Researcher: The starting design is a nanobody against a bacterial cupin domain-containing protein. How does it sit?

Target: MRFVHHPAATVTGPLQPKGQRPGADSGDPQISSVAFDAPDDVRVGVWQCEPGGWPVRNRPDTETCYILSGRATITDAATGDRYEVVAGDVIVQPKGWSGRWDVTETVRKVYSIGVPAADG

Starting nanobody: QVQLQESGGGLVQPGGSLRLSCTASESILRFDNIGWYRQISGKERELVARIIIEENYNDYSDSVKGRFTITRDNTKNTVYLQMNSLKRGDTAVYYCNAERDRGYITTDIWGQGTQVTVSS

A model of the two together, with the target as the first chain:
Amino acid sequence: MRFVHHPAATVTGPLQPKGQRPGADSGDPQISSVAFDAPDDVRVGVWQCEPGGWPVRNRPDTETCYILSGRATITDAATGDRYEVVAGDVIVQPKGWSGRWDVTETVRKVYSIGVPAADG
Amino acid sequence: QVQLQESGGGLVQPGGSLRLSCTASESILRFDNIGWYRQISGKERELVARIIIEENYNDYSDSVKGRFTITRDNTKNTVYLQMNSLKRGDTAVYYCNAERDRGYITTDIWGQGTQVTVSS
């Protein structure tokens, strides 16, 4: 496995437009993103989304992300708990998790998605 | 060069089921999307189902919604297409397809195709 470095300019800089977040059920959330070069067992990138909302159903992987800017409400489906997410926050959406995102101010995040270890 | 290897095609009666597999030579986390297209004889190749990796979203054509299910196993670099309630109109060559982002260039990667025949 080789060390990889992505300077700050690549994190804060321009992203590729990707169109509406698929599966959106409110608003017209437009996605922009760039996937970084990374080892085979992880996907790392920068992602941005304009206001809107969508459900998350039974994640197949774990995502950790750092919120660079913006605001969203994340609702946990199992508990009904609501979390207001803002710049500076770290969130983890674990494998198996269900809930929803409701973006209220355009969110930009750095994310890492990993391949879960096999259960013993 | 990234390769996609399909398996699981065959002959089945109407109402039957088949499961297709597609194994990639590298981690599917590096793809923007991966899934299946099909070519019905005399028609253009059309989307069946795909996973949009960054969004963790399963995209289905209207003609297969509720009957086909796409899933993945990231640890095996494999996606599966479970095809239930098969109809004669599902007879086609099914191709695994992935789009891979390499900075400014997005390339399509295609498997060799596997024949699915629904006949009584």

Modeller: Structures and binding outcomes here are all predictions, with no affinity measurements behind them. Numbering is sequential along each chain, not an antibody scheme. CDR1 lies along the target's A38 to R43. In CDR2, E54 hydrogen-bonds to target S33 and Y111, while E55 pairs with target R21 and hydrogen-bonds to target W47. CDR3 touches target Q16.

Researcher: What happens with the mutations E54I, E55Y and N56R?

Modeller: Predicted affinity falls, so the start remains the incumbent. I54 cannot make the glutamate's hydrogen bonds, Y55 rests against target R21 without a salt bridge, and R56 brings positive charge near target R21 and R59. The pose shifts too, and any of these could contribute.

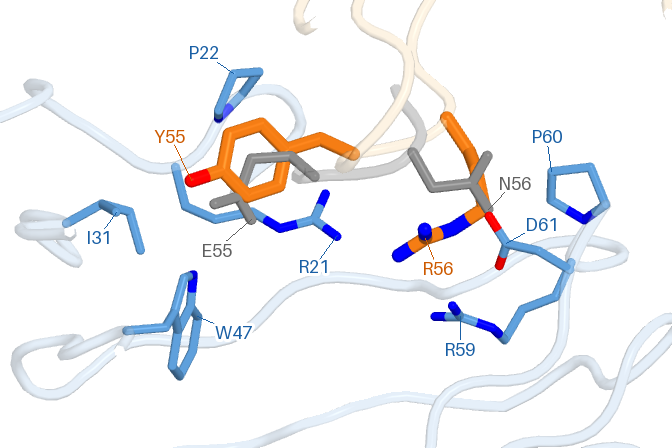
E55Y and N56R near target R21, R59 and P60, with old side chains gray, new ones orange and target residues blue. These views use one predicted model apiece and draw its polar contacts as dashes; only those that persist from model to model count as bonds in the text.

Researcher: And N56R with G103S?

Modeller: Predicted affinity is about level, and the incumbent stays. R56 again approaches the target's arginines but now pairs with target E63, perhaps offsetting the repulsion. S103 loses the glycine's backbone hydrogen bond to target Q16.

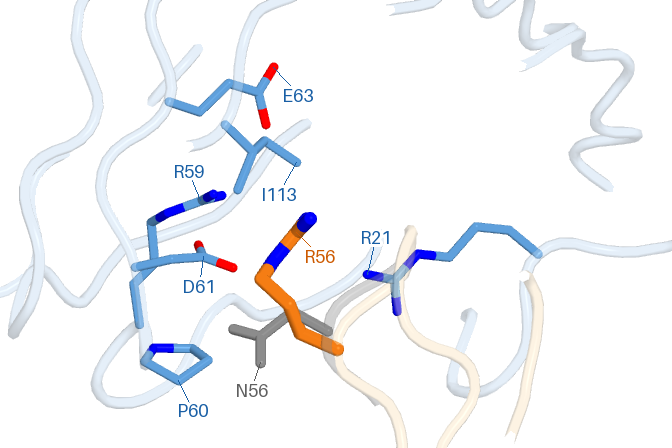
N56R among target R21, R59, P60 and E63.

Researcher: How about L29F, D101E and Y104F?

Modeller: This candidate is expected to be a stronger binder and becomes the incumbent. L29 lay against target V42 and V115; the larger ring also reaches D41, R43, D61, I113 and G114. In CDR3, the longer E101 pairs with target K18, and F104 settles on target P14, L15 and Q16, where tyrosine had no lasting contact. The credit cannot be divided.

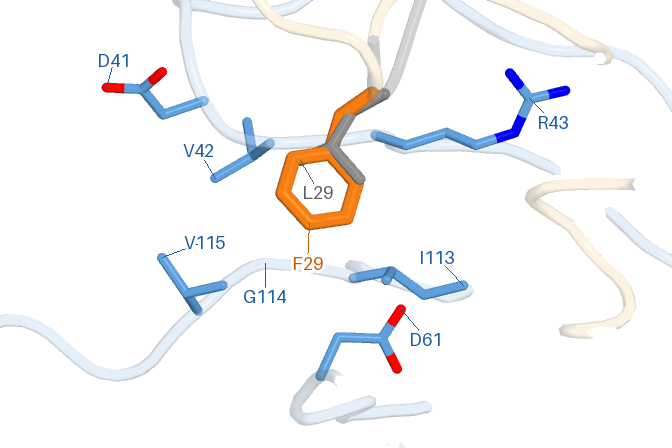
L29F beside target V42, R43, I113, G114 and V115.

Researcher: What does E55R do alone?

Modeller: Predicted affinity falls sharply, and it is discarded. No reliable pose emerges. The glutamate paired with target R21 and hydrogen-bonded to target W47, so reversing its charge probably turns attraction into repulsion.

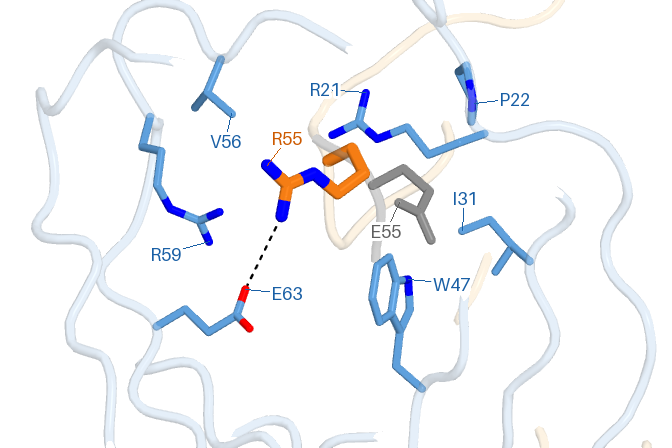
E55R with target R21, P22, W47 and R59.

Researcher: And R30V, in CDR1?

Modeller: It is expected to be a weaker binder, so R30 stays. Arginine hydrogen-bonded to the backbone of target A38, whereas valine only grazes target D40 and R43. This loop seems to suit a side chain that can donate a hydrogen bond.

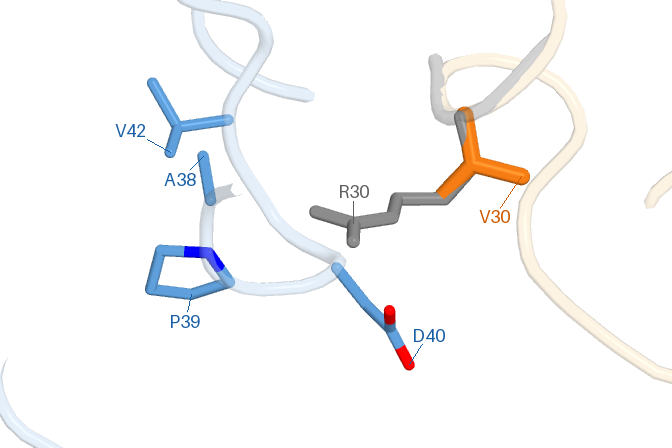
R30V beside target A38, P39, D40 and V42.

Researcher: Suppose R30K, F31I and E54D come together.

Modeller: Predicted affinity falls a long way, leaving the incumbent in place. K30 still bonds to the target's backbone, but I31 loses the backbone hydrogen bond F31 made to target R43. D54 pairs with that arginine and gives up target S33, W47 and Y111. Aspartate may be too short to reach them, though its effect is not isolated.

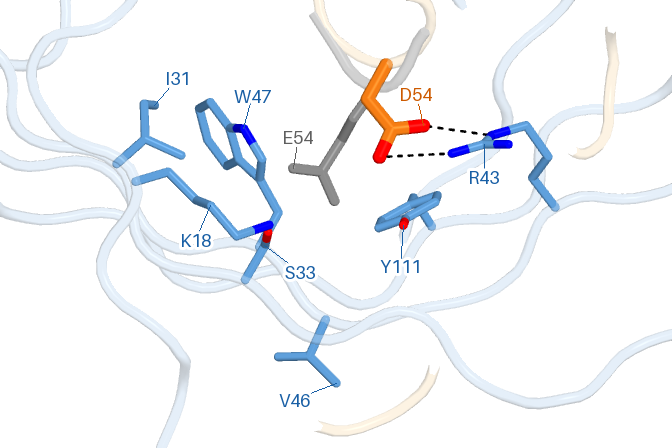
E54D among target S33, R43, W47 and Y111.

Researcher: What about F104I?

Modeller: Predicted affinity barely moves, and F104 is kept. Isoleucine loses the ring's packing on target P14, L15 and Q16, which suggests that patch contributes little.

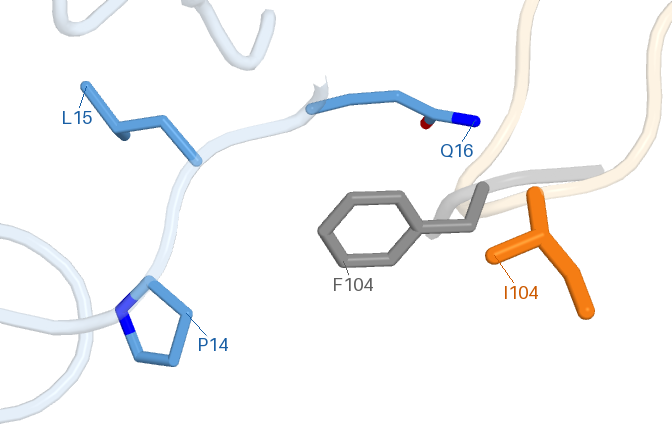
F104I next to target P14, L15 and Q16.

Researcher: How does N56A fare?

Modeller: Predicted affinity rises, and this becomes the incumbent. Alanine sits against target P60 just as asparagine did, so the contacts don't explain the gain. Possibly it avoids the cost of shielding a polar amide from water.

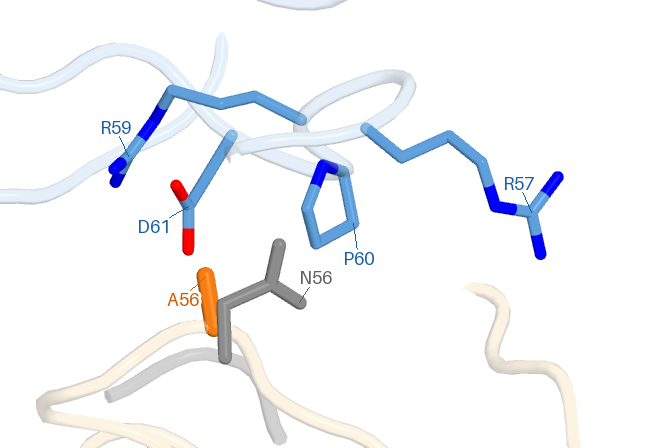
N56A near target R59, P60 and D61.

Researcher: Take S27G with F29L.

Modeller: The candidate is expected to bind about as well, and is not adopted. G27 drops the serine's hydrogen bond to the backbone of target D40. L29 covers less than the ring did, but holds target V42 and I113 and makes a backbone hydrogen bond to R43. Leucine is evidently tolerable in this combination.

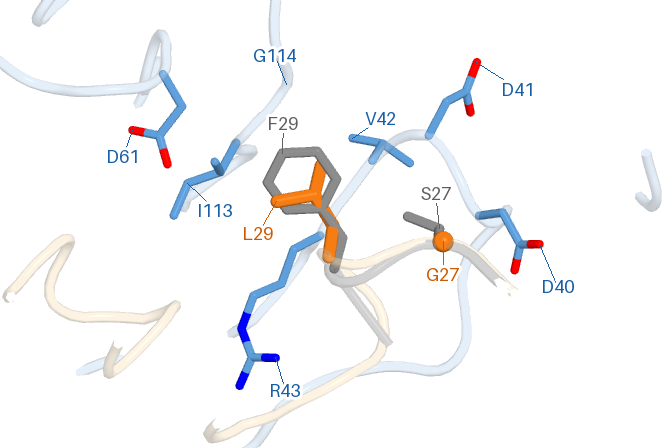
F29L and S27G with target D40, V42, R43 and I113.

Researcher: And S27E with Y57F?

Modeller: That is expected to be a much weaker binder and is set aside. F57 keeps the tyrosine's packing on target P22 and G23. E27 loses the bond to target D40, and the binder's F29 comes off target R43, I113 and G114. An acid beside target D40 and D41 may push CDR1 away, but the missing tyrosine hydroxyl could also matter.

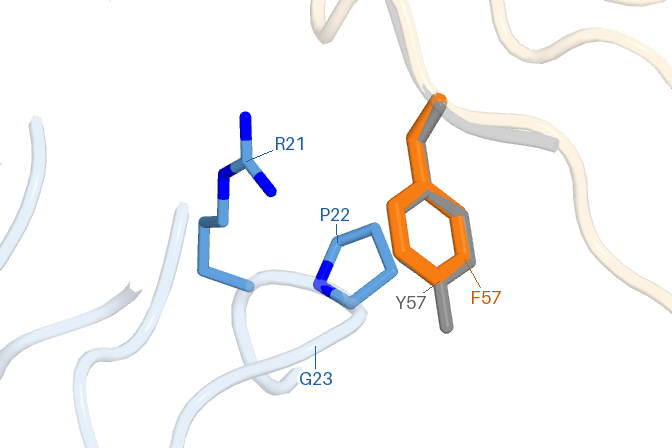
Y57F beside target R21, P22 and G23.

Researcher: What does R102V do?

Modeller: Predicted affinity is essentially unchanged, so the incumbent stands. Neither side chain holds a steady contact with the target. The binder's E54 loses a salt bridge to target R43, at no evident cost.

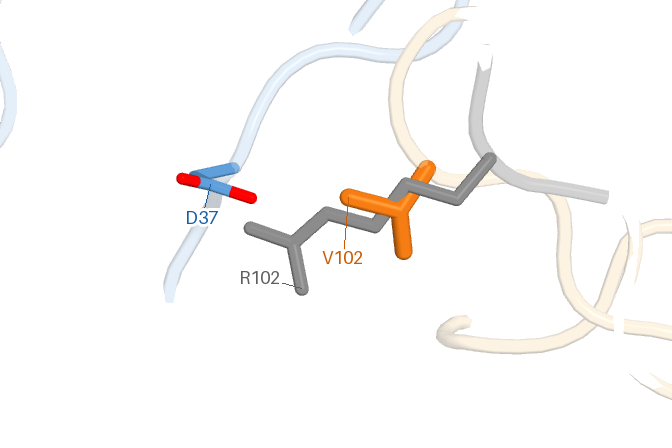
R102V near target D37.

Researcher: How about E55W and G103E?

Modeller: Predicted affinity falls steeply, and neither is kept. Position 103 makes no lasting contact before or after. W55 lies against target K18, P22 and I31 and keeps the backbone bond to R21, but forfeits the salt bridge and the hydrogen bond to target W47. Given E55R, losing the acid is the likelier cause.

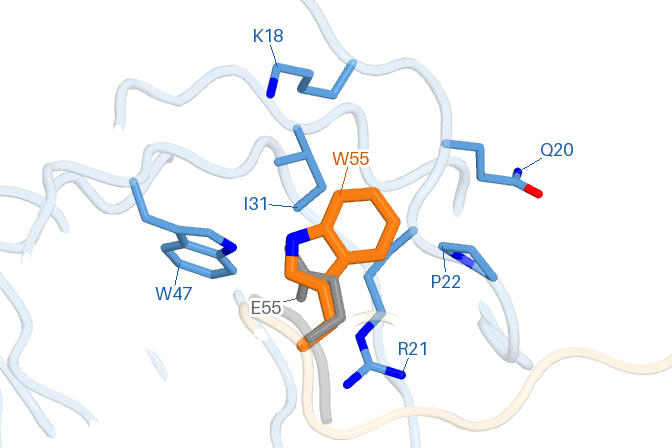
E55W among target K18, R21, P22, I31 and W47.

Researcher: And E101W?

Modeller: Predicted affinity holds steady, and E101 stays. The glutamate bonded to target Q16 and K18, while tryptophan lies on target A35 and F36. Nonpolar packing apparently makes up for the lost polar contacts.

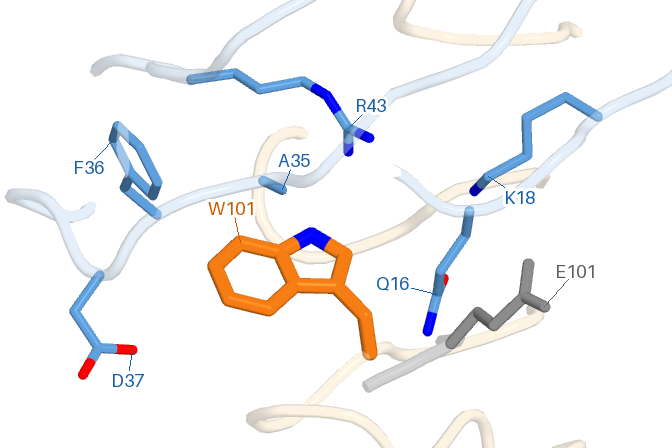
E101W with target Q16, K18, A35 and F36.

Researcher: What happens with R30H, D32E and R102V?

Modeller: The result is expected to be a stronger binder, and it takes over as incumbent. H30 bonds to the backbone of target V42 in place of A38. D32 paired with target R43, and the longer E32 reaches K18 as well. V102 only brushes the target, though neighbouring G103 gains a backbone hydrogen bond with target A35. R102V alone was neutral, which points toward the CDR1 mutations or the combination.

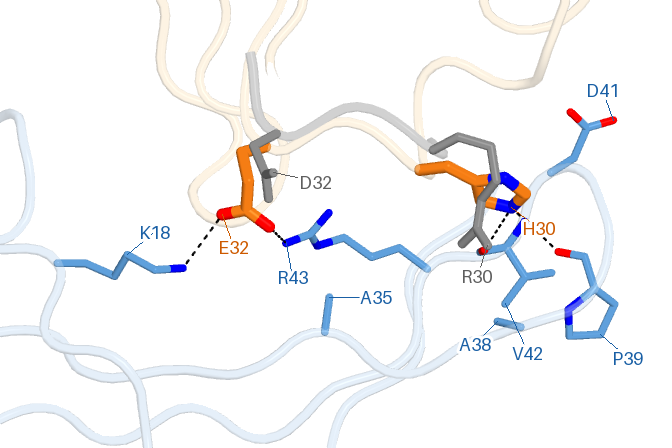
R30H and D32E near target K18, A38, V42 and R43.

Researcher: And E99K with E101D?

Modeller: Predicted affinity rises, and both are carried forward. Position 99 has no stable target contact with either side chain. Position 101, an aspartate again, switches from target K18 to R43, while the binder's E32 and E54 let go of that arginine. Less crowding of negative charge might help, but the contacts give no clear explanation.

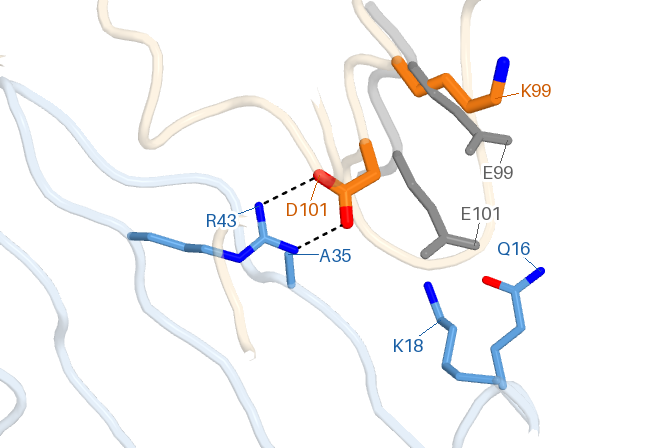
E101D and E99K with target Q16, K18, A35 and R43.

Researcher: What about F31D, E32D and E55N?

Modeller: This candidate is expected to be a far weaker binder and is dropped. No trustworthy pose is found. Previously, F31 bonded through its backbone to target R43, E32 paired with target K18, and E55 with target R21. Neutral asparagine cannot form that salt bridge, although the CDR1 mutations may share the blame.

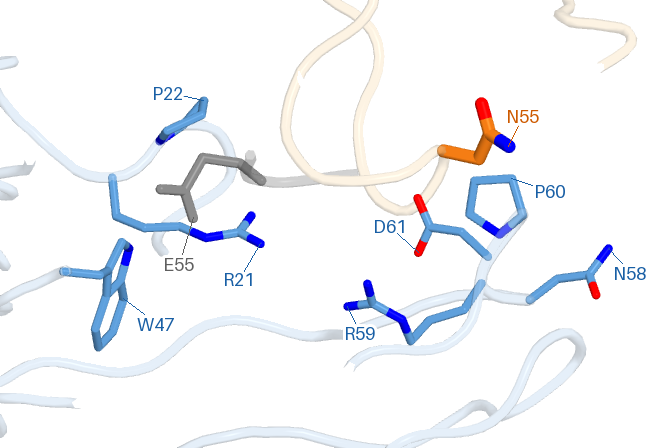
E55N, laid onto the earlier design's pose, near target R21, P22 and W47.

Researcher: And F29L, D101E and V102K?

Modeller: Predicted affinity falls, so the incumbent holds. L29 gives up the ring's contacts with target D61, I113 and G114. E101 pairs with target K18 as well as R43, but K102 loses the valine's packing on target D37. Since leucine was tolerated alongside S27G, the smaller side chain need not be the whole cause.

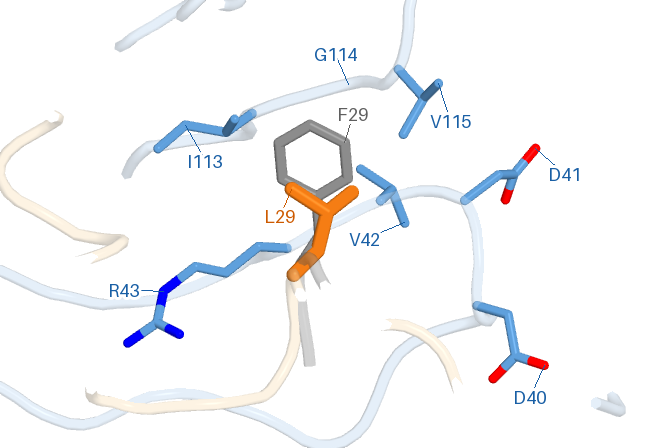
F29L among target D41, V42, R43, I113 and G114.

Researcher: Which design is best overall?

Modeller: The one completed by E99K and E101D. It differs from the start by L29F, R30H, D32E, N56A, E99K, R102V and Y104F, has a confidently modelled interface, and is expected to be a far stronger binder.

Final nanobody: QVQLQESGGGLVQPGGSLRLSCTASESIFHFENIGWYRQISGKERELVARIIIEEAYNDYSDSVKGRFTITRDNTKNTVYLQMNSLKRGDTAVYYCNAKRDVGFITTDIWGQGTQVTVSS

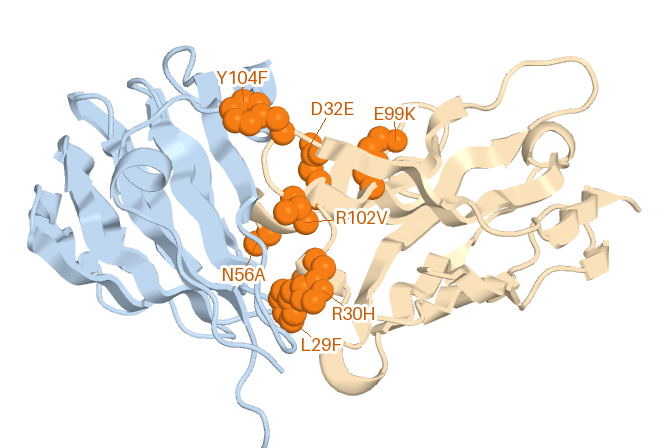
The final complex, target pale blue and nanobody pale orange, with side chains that differ from the start as orange spheres.

Researcher: So what does this target want from a binder?

Modeller: The predictions most clearly favor glutamate at 55, facing target R21 and W47; every candidate replacing it loses ground. They also favor glutamate at 54, reaching target S33 and Y111, though it never changes alone, and a small alanine at 56 against target P60.

In CDR1, they favor a hydrophobic residue at 29 over target V42 and I113, with phenylalanine covering most, and a hydrogen-bond donor at 30 for the target's backbone. The best design keeps F31 and places acids at 32 and 101 opposite target K18 and R43. CDR3 is more forgiving, accepting single substitutions at 101, 102 and 104.

They argue against positive charge at 55 and valine at 30. Less certainly, since these come only in combinations, they discourage shortening E54, replacing F31, or putting an acid at 27 beside the target's D40 and D41.